# Side-chain swaps in a minibinder against a Niveibacterium RNA recognition motif

A tryptophan on the target's first strand marks the binding site, with a methionine close by and a partly charged loop to one side. The target was an RNA recognition motif domain-containing protein from Niveibacterium, possibly a single domain of it, and the binder was a helical protein of 89 residues.

Target sequence: MSLWIANINPEATDDDIRELVRKYCGIEVPEIRREPGDGTRPAAQLIFPDVNNTVLQEFQKRLHGMFWKERTISVQIM

Starting binder sequence: NNMSEEEREELLKRAVMIMYQRAADLAEEAGLPPPTPEQVSRALRELRREYRSMEDPKRIFDRFLRRVGITDESKIEKAKERLERRLSQ

All structures and outcomes described here are a model's predictions, unverified by measurement. Each candidate was made from, and compared with, the best design up to that point, called the template. Swaps always refer to the binder, and target residues are identified as such.

## 1. K13V, E28F and L44W

Lys13 in helix 1 and Leu44 in helix 2 lay against target Met78, with the lysine also hydrogen-bonding to its backbone. Glu28 in helix 1 formed a salt bridge with target Arg41. Checked in silico, the candidate looked like a large downgrade. It could not be placed reliably on the target. Neither valine nor phenylalanine could reproduce the polar bonds, and tryptophan may have crowded the methionine.

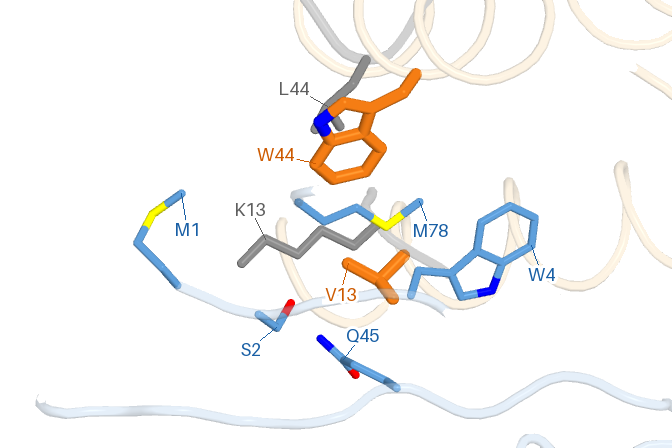
K13V and L44W near target Trp4 and Met78, with old side chains gray, new ones orange and target residues blue. Dashes in these pictures mark polar contacts in a single prediction; the text counts only contacts that most of the models share.

## 2. R22Y and Q39H

Arg22 in helix 1 grazed target Asp38, while Gln39 in helix 2 had no lasting contact. The pair was predicted to strengthen the interaction and became part of the template. Neither new residue held a steady contact. Elsewhere, binder Met17 reached target Ala6, and binder Asp25 lost its hydrogen bond to target Thr40. These shifts did not clearly explain the gain.

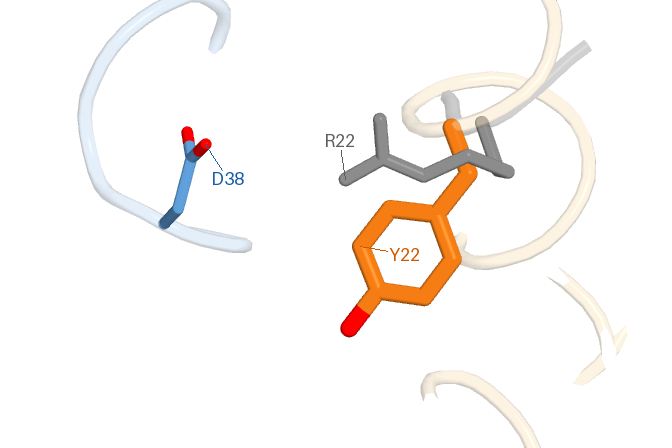
R22Y beside target Asp38.

## 3. P37A and R86N

Pro37 in helix 2 rested on target His64. Arg86 in helix 4 paired with target Glu35, lay against target Gly37 and hydrogen-bonded to the glycine's backbone. These swaps probably left the binder holding the target far less tightly. No dependable complex emerged, perhaps because the smaller residues gave up contacts on separate parts of the site.

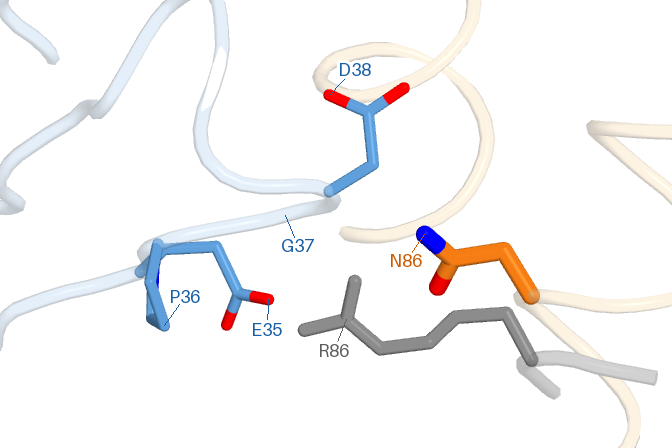
R86N beside the target stretch from Glu35 to Asp38.

## 4. E28W, P35T and R82H

Glu28 and Arg82, the latter in helix 4, formed salt bridges with target Arg41 and Asp38 respectively. Loop residue Pro35 brushed target Ser74. Binding was expected to be much weaker than the template's. The binder's position became uncertain, plausibly because tryptophan and a largely neutral histidine could not complement the target loop's charges.

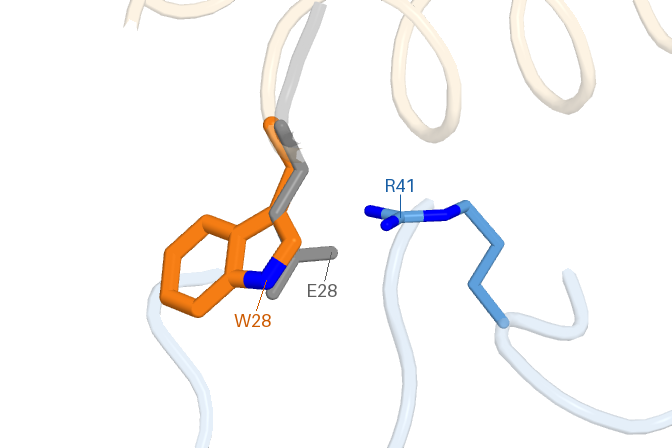
E28W near target Arg41, with the candidate overlaid on the template's pose.

## 5. Y20M and R82E

Tyr20 in helix 1 covered target Ala6 and Ser74, and Arg82 paired with target Asp38. In silico, this looked like a major step down. The model found no convincing arrangement. Glutamate would put like charge near the target aspartate, and methionine lacked tyrosine's flat ring, so either swap could have contributed.

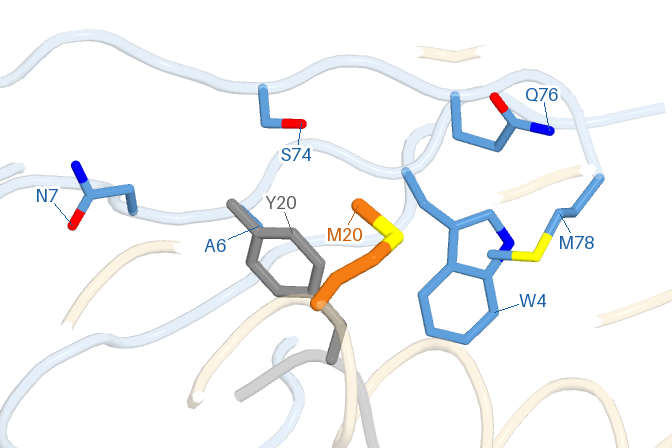
Y20M near target Trp4, Ala6, Ser74 and Gln76.

## 6. P34E and R86I

Loop residue Pro34 made no steady contact, whereas Arg86 engaged target Glu35 and Gly37. Together the swaps greatly strengthened the modelled interaction, and both were carried forward.

Glu34 hydrogen-bonded to target Ser74, as did binder Tyr20. Ile86 gave up arginine's polar bonds but stayed against target Gly37. Binder Met17 gained contact with target Met78, and binder Tyr22 with target Asp38, while binder Pro37 left target His64. A better seating on the strands may have outweighed the lost salt bridge, although neither swap could be credited alone.

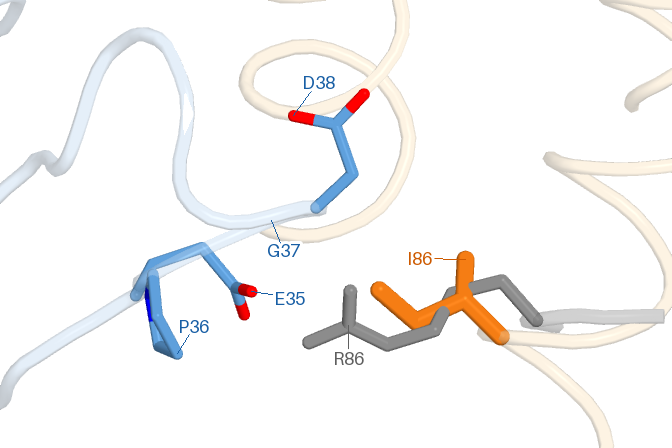
R86I near target Glu35, Gly37 and Asp38.

## 7. L12I and Y22R

Both positions lay in helix 1, where Leu12 had no persistent target contact and Tyr22 leaned on target Asp38. The candidate probably bound far less tightly. It adopted no trustworthy pose, which the contacts did not explain, since arginine should suit a neighboring aspartate. Isoleucine, branched close to the backbone, may have disturbed the helix.

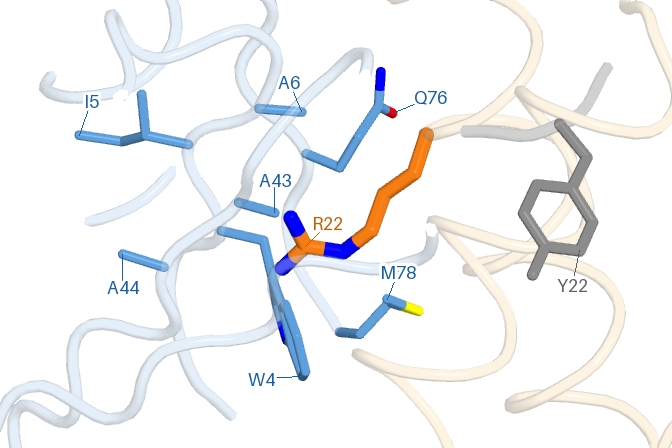
Y22R with target Trp4, Ala6, Ala43 and Met78, the candidate overlaid on the template's pose.

## 8. Y22R, P57I and D62E

Tyr22 again started against target Asp38, while Pro57 and Asp62 in helix 3 made no steady contact. Binding was expected to be stronger than the template's, and all three swaps were retained. Arg22 formed a salt bridge with target Asp38, which binder Ile86 now also touched. The helix 3 residues still did not engage the target. Charge pairing may have helped, but the contrast with candidate 7 showed that the accompanying swaps mattered.

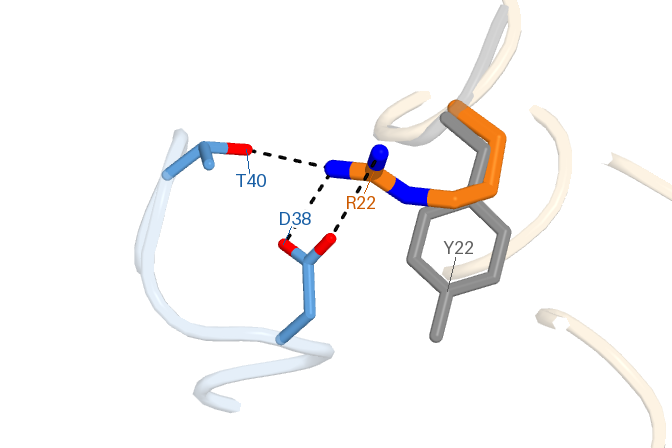
Y22R near target Asp38 and Thr40.

## 9. R52M and R67E

Neither Arg52, in a loop, nor Arg67, in helix 3, touched the target consistently. The computed result was a large downgrade. No reliable pose remained, and direct contacts offered no explanation. Removing one positive charge and reversing another may have upset the binder's own fold.

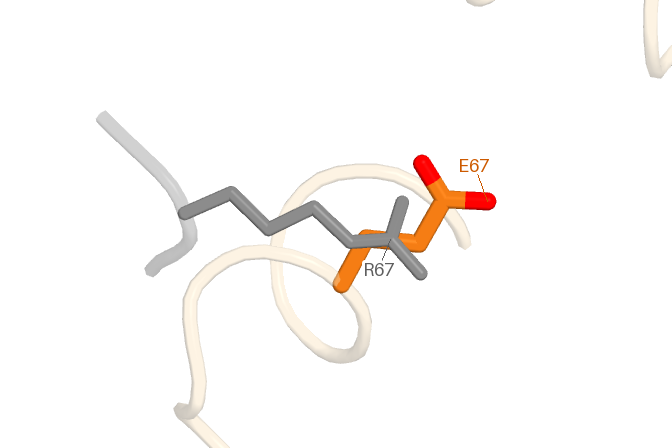
R67E overlaid on the template's pose, with no target residue close enough to draw.

## 10. K13M, M17L and I18M

In helix 1, Lys13 lay against target Trp4 and Met78 and bonded to the latter's backbone. Met17 spanned target Trp4, Ala6, Ala43 and Met78, and Ile18 touched target Glu35. The swaps were predicted to weaken the interaction severely. The binder could no longer be positioned with confidence. Hydrophobicity alone seemed insufficient: position 13 lost its side-chain hydrogen-bond donor, and branched leucine may have fitted less well than flexible methionine.

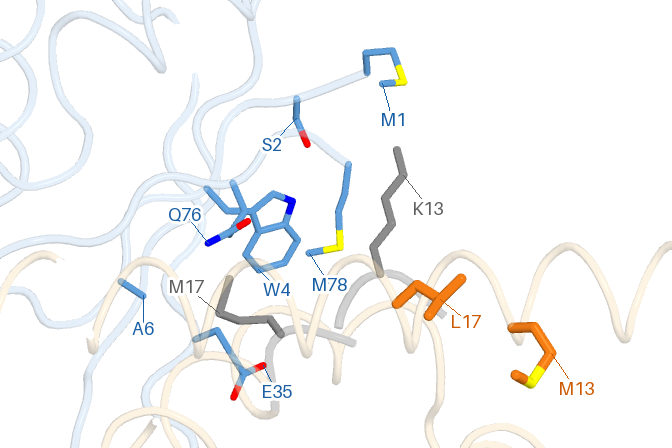
M17L and K13M near target Trp4, Ala6 and Met78, overlaid on the template's pose.

## 11. E28I and I86L

Glu28 paired with target Arg41, and Ile86 rested on target Gly37 and Asp38. This candidate probably held the target much less tightly. Leu86 kept the same partners, but Ile28 only skimmed target Arg41, which also lost its hydrogen bond to the backbone of binder Ala24. Looser anchoring of that arginine was the likelier cause.

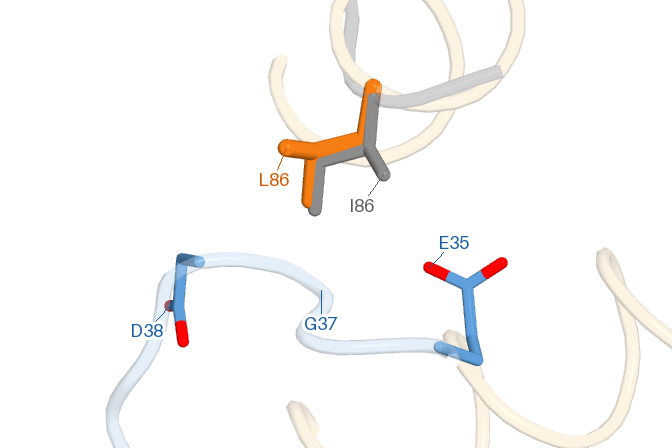
I86L near target Glu35, Gly37 and Asp38.

## 12. K13E and A24V

Lys13 contacted target Trp4 and Met78, including the methionine's backbone. Ala24 in helix 1 touched target Arg41 and bonded to it through its own backbone. Expected binding fell far below the template's.

Glu13 kept the packing and hydrogen-bonded to target Ser2, Trp4 and Gln45, but lost the bond to target Met78. Val24 touched target Arg41 without the backbone bond, and binder Val40 lost contact with target Met78. The new hydrogen bonds apparently did not make up for these losses.

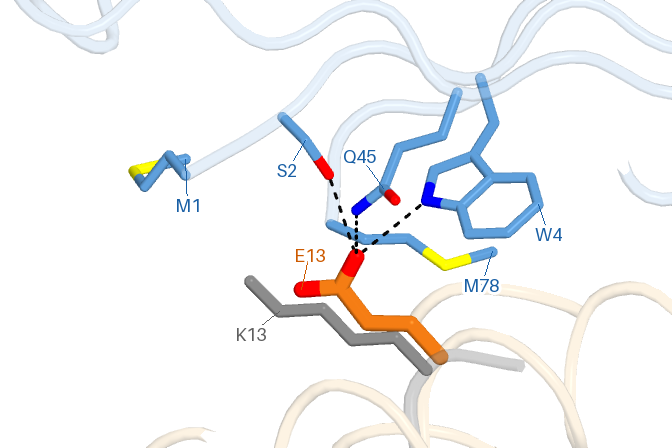
K13E near target Ser2, Trp4, Gln45 and Met78.

## 13. D25N and E28L

Both helix 1 acids formed salt bridges with target Arg41. Asp25 also hydrogen-bonded to target Thr40 and sat near the like charge of target Asp38. In silico, the pair looked like a downgrade. Asn25 hydrogen-bonded to target Thr40 and Arg41, but Leu28 hardly reached the arginine, and binder Ala24 lost its backbone bond. Relieving the repulsion seemingly did not repay the loss of charge pairing.

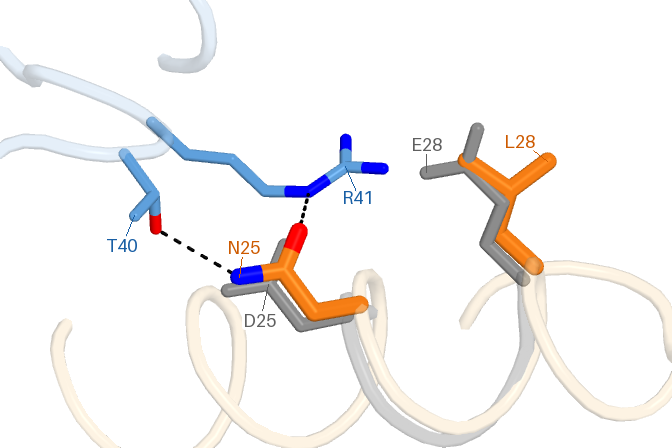
D25N and E28L beside target Thr40 and Arg41.

## 14. R14L and I86E

Arg14 in helix 1 lay along target Glu35 and formed a salt bridge with it, while Ile86 touched target Gly37 and Asp38. The predicted interaction weakened sharply. No credible complex was obtained. Removing a positive partner and adding a negative charge probably both suited this acidic stretch poorly.

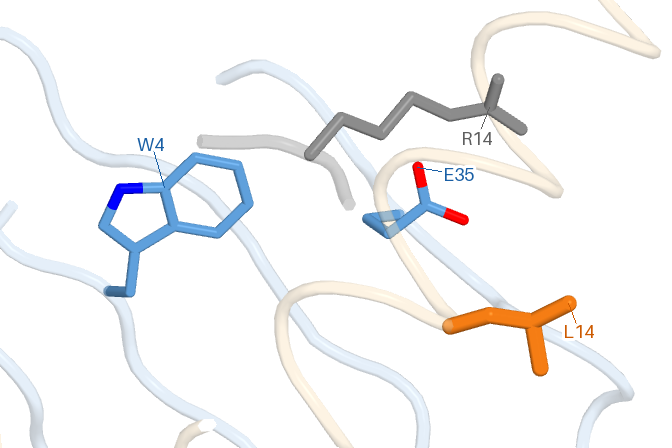
R14L near target Trp4 and Glu35, overlaid on the template's pose.

## 15. E34R and P37E

By this stage Glu34 only brushed target Arg41, His64 and Ser74, and Pro37 grazed target Gln60 and Gln76. The swaps probably left binding much weaker.

Arg34 touched target Asn7 and bonded to the backbone of target Thr72, but approached the like charge of target Arg41. Glu37 hydrogen-bonded to target Gln60. Binder Val16 and Met17 lost contact with target Met78, and binder Tyr20 no longer lay against target Ser74, suggesting that peripheral bonds came at the expense of central packing.

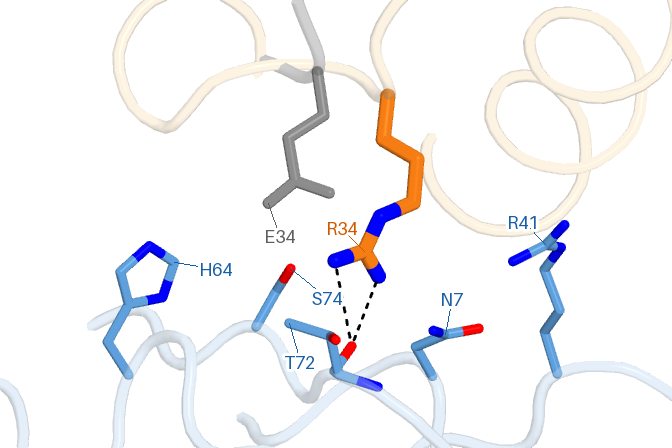
E34R among target Asn7, Arg41, His64, Thr72 and Ser74.

## 16. E10M, K13F and I86Y

Glu10 in helix 1 paired with target Arg33 and hydrogen-bonded to target Gln45. Lys13 engaged target Trp4 and Met78, and Ile86 met target Gly37 and Asp38. Binding was expected to be far weaker than the template's. The pose was unresolved, possibly because polar anchors had gone and the aromatic rings were hard to accommodate.

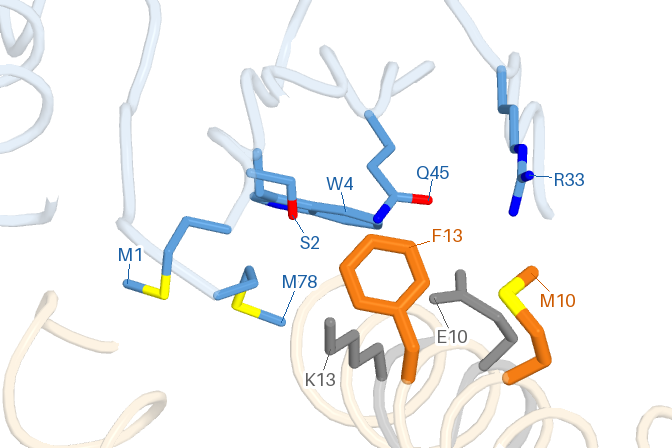
K13F and E10M near target Trp4, Arg33, Gln45 and Met78, among others.

## 17. R22H and L44R

Arg22 formed a salt bridge with target Asp38, and Leu44 lay against target Met78. Checked in silico, the candidate looked like a step down. Both new residues touched the same partners, but His22 made no salt bridge, and Arg44 brought a charge to a hydrophobic contact. Either could have accounted for the decline.

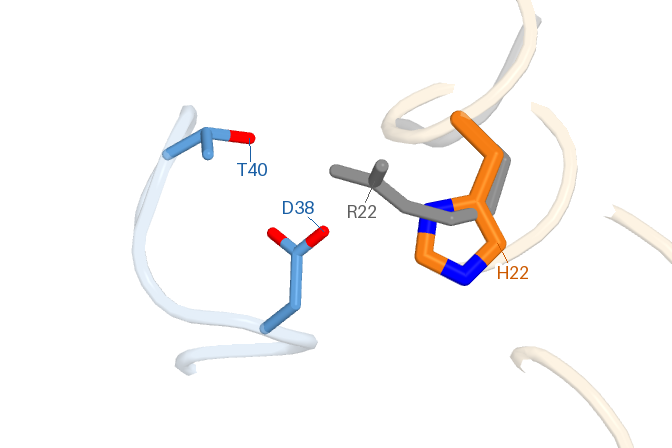
R22H near target Asp38 and Thr40.

## The resulting design and the target's preferences

Candidate 8 was the best overall, with a confidently modelled interface and predicted binding far stronger than the starting design's. It carried P34E, Q39H, P57I, D62E and R86I, with position 22 returned to arginine.

Final binder sequence: NNMSEEEREELLKRAVMIMYQRAADLAEEAGLPEPTPEHVSRALRELRREYRSMEDIKRIFERFLRRVGITDESKIEKAKERLERILSQ

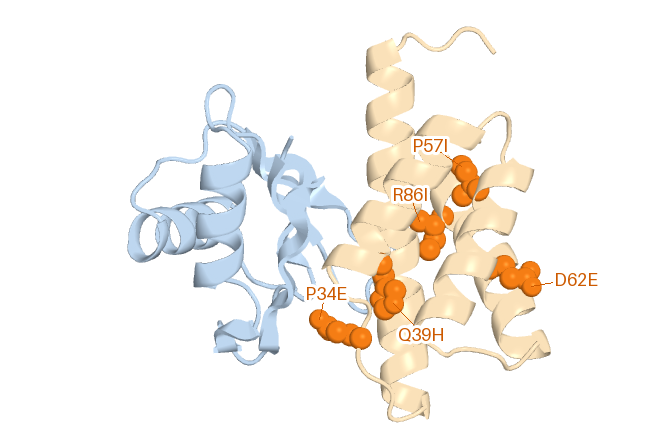
The final complex, with the target pale blue, the binder pale orange and side chains that differ from the start as orange spheres.

Because swaps were always combined, preferences at single positions remained inferences. On the strands, the predictions favored hydrophobic cover: binder Met17 across target Trp4, Ala6, Ala43 and Met78, with binder Val16, Val40 and Leu44 around that methionine. Binder Tyr20 and Lys13 combined packing with hydrogen bonds, to target Ser74 and the target Met78 backbone respectively.

Around this center, the predictions favored complementary charge. Binder Glu10 faced target Arg33, binder Arg14 faced target Glu35, and binder Arg22 and Arg82 flanked target Asp38. Target Arg41 was best served by binder Asp25 and Glu28, a small residue at binder position 24, and the backbone bond from binder Gln21. Beside target Gly37, the best design had isoleucine at binder position 86.

The predictions argued against replacing binder Lys13 or Glu28, since every candidate that did so fared worse. They also disfavored adding like charges beside the target loop, trading central packing for peripheral hydrogen bonds, and assuming that residues outside the interface could be changed freely.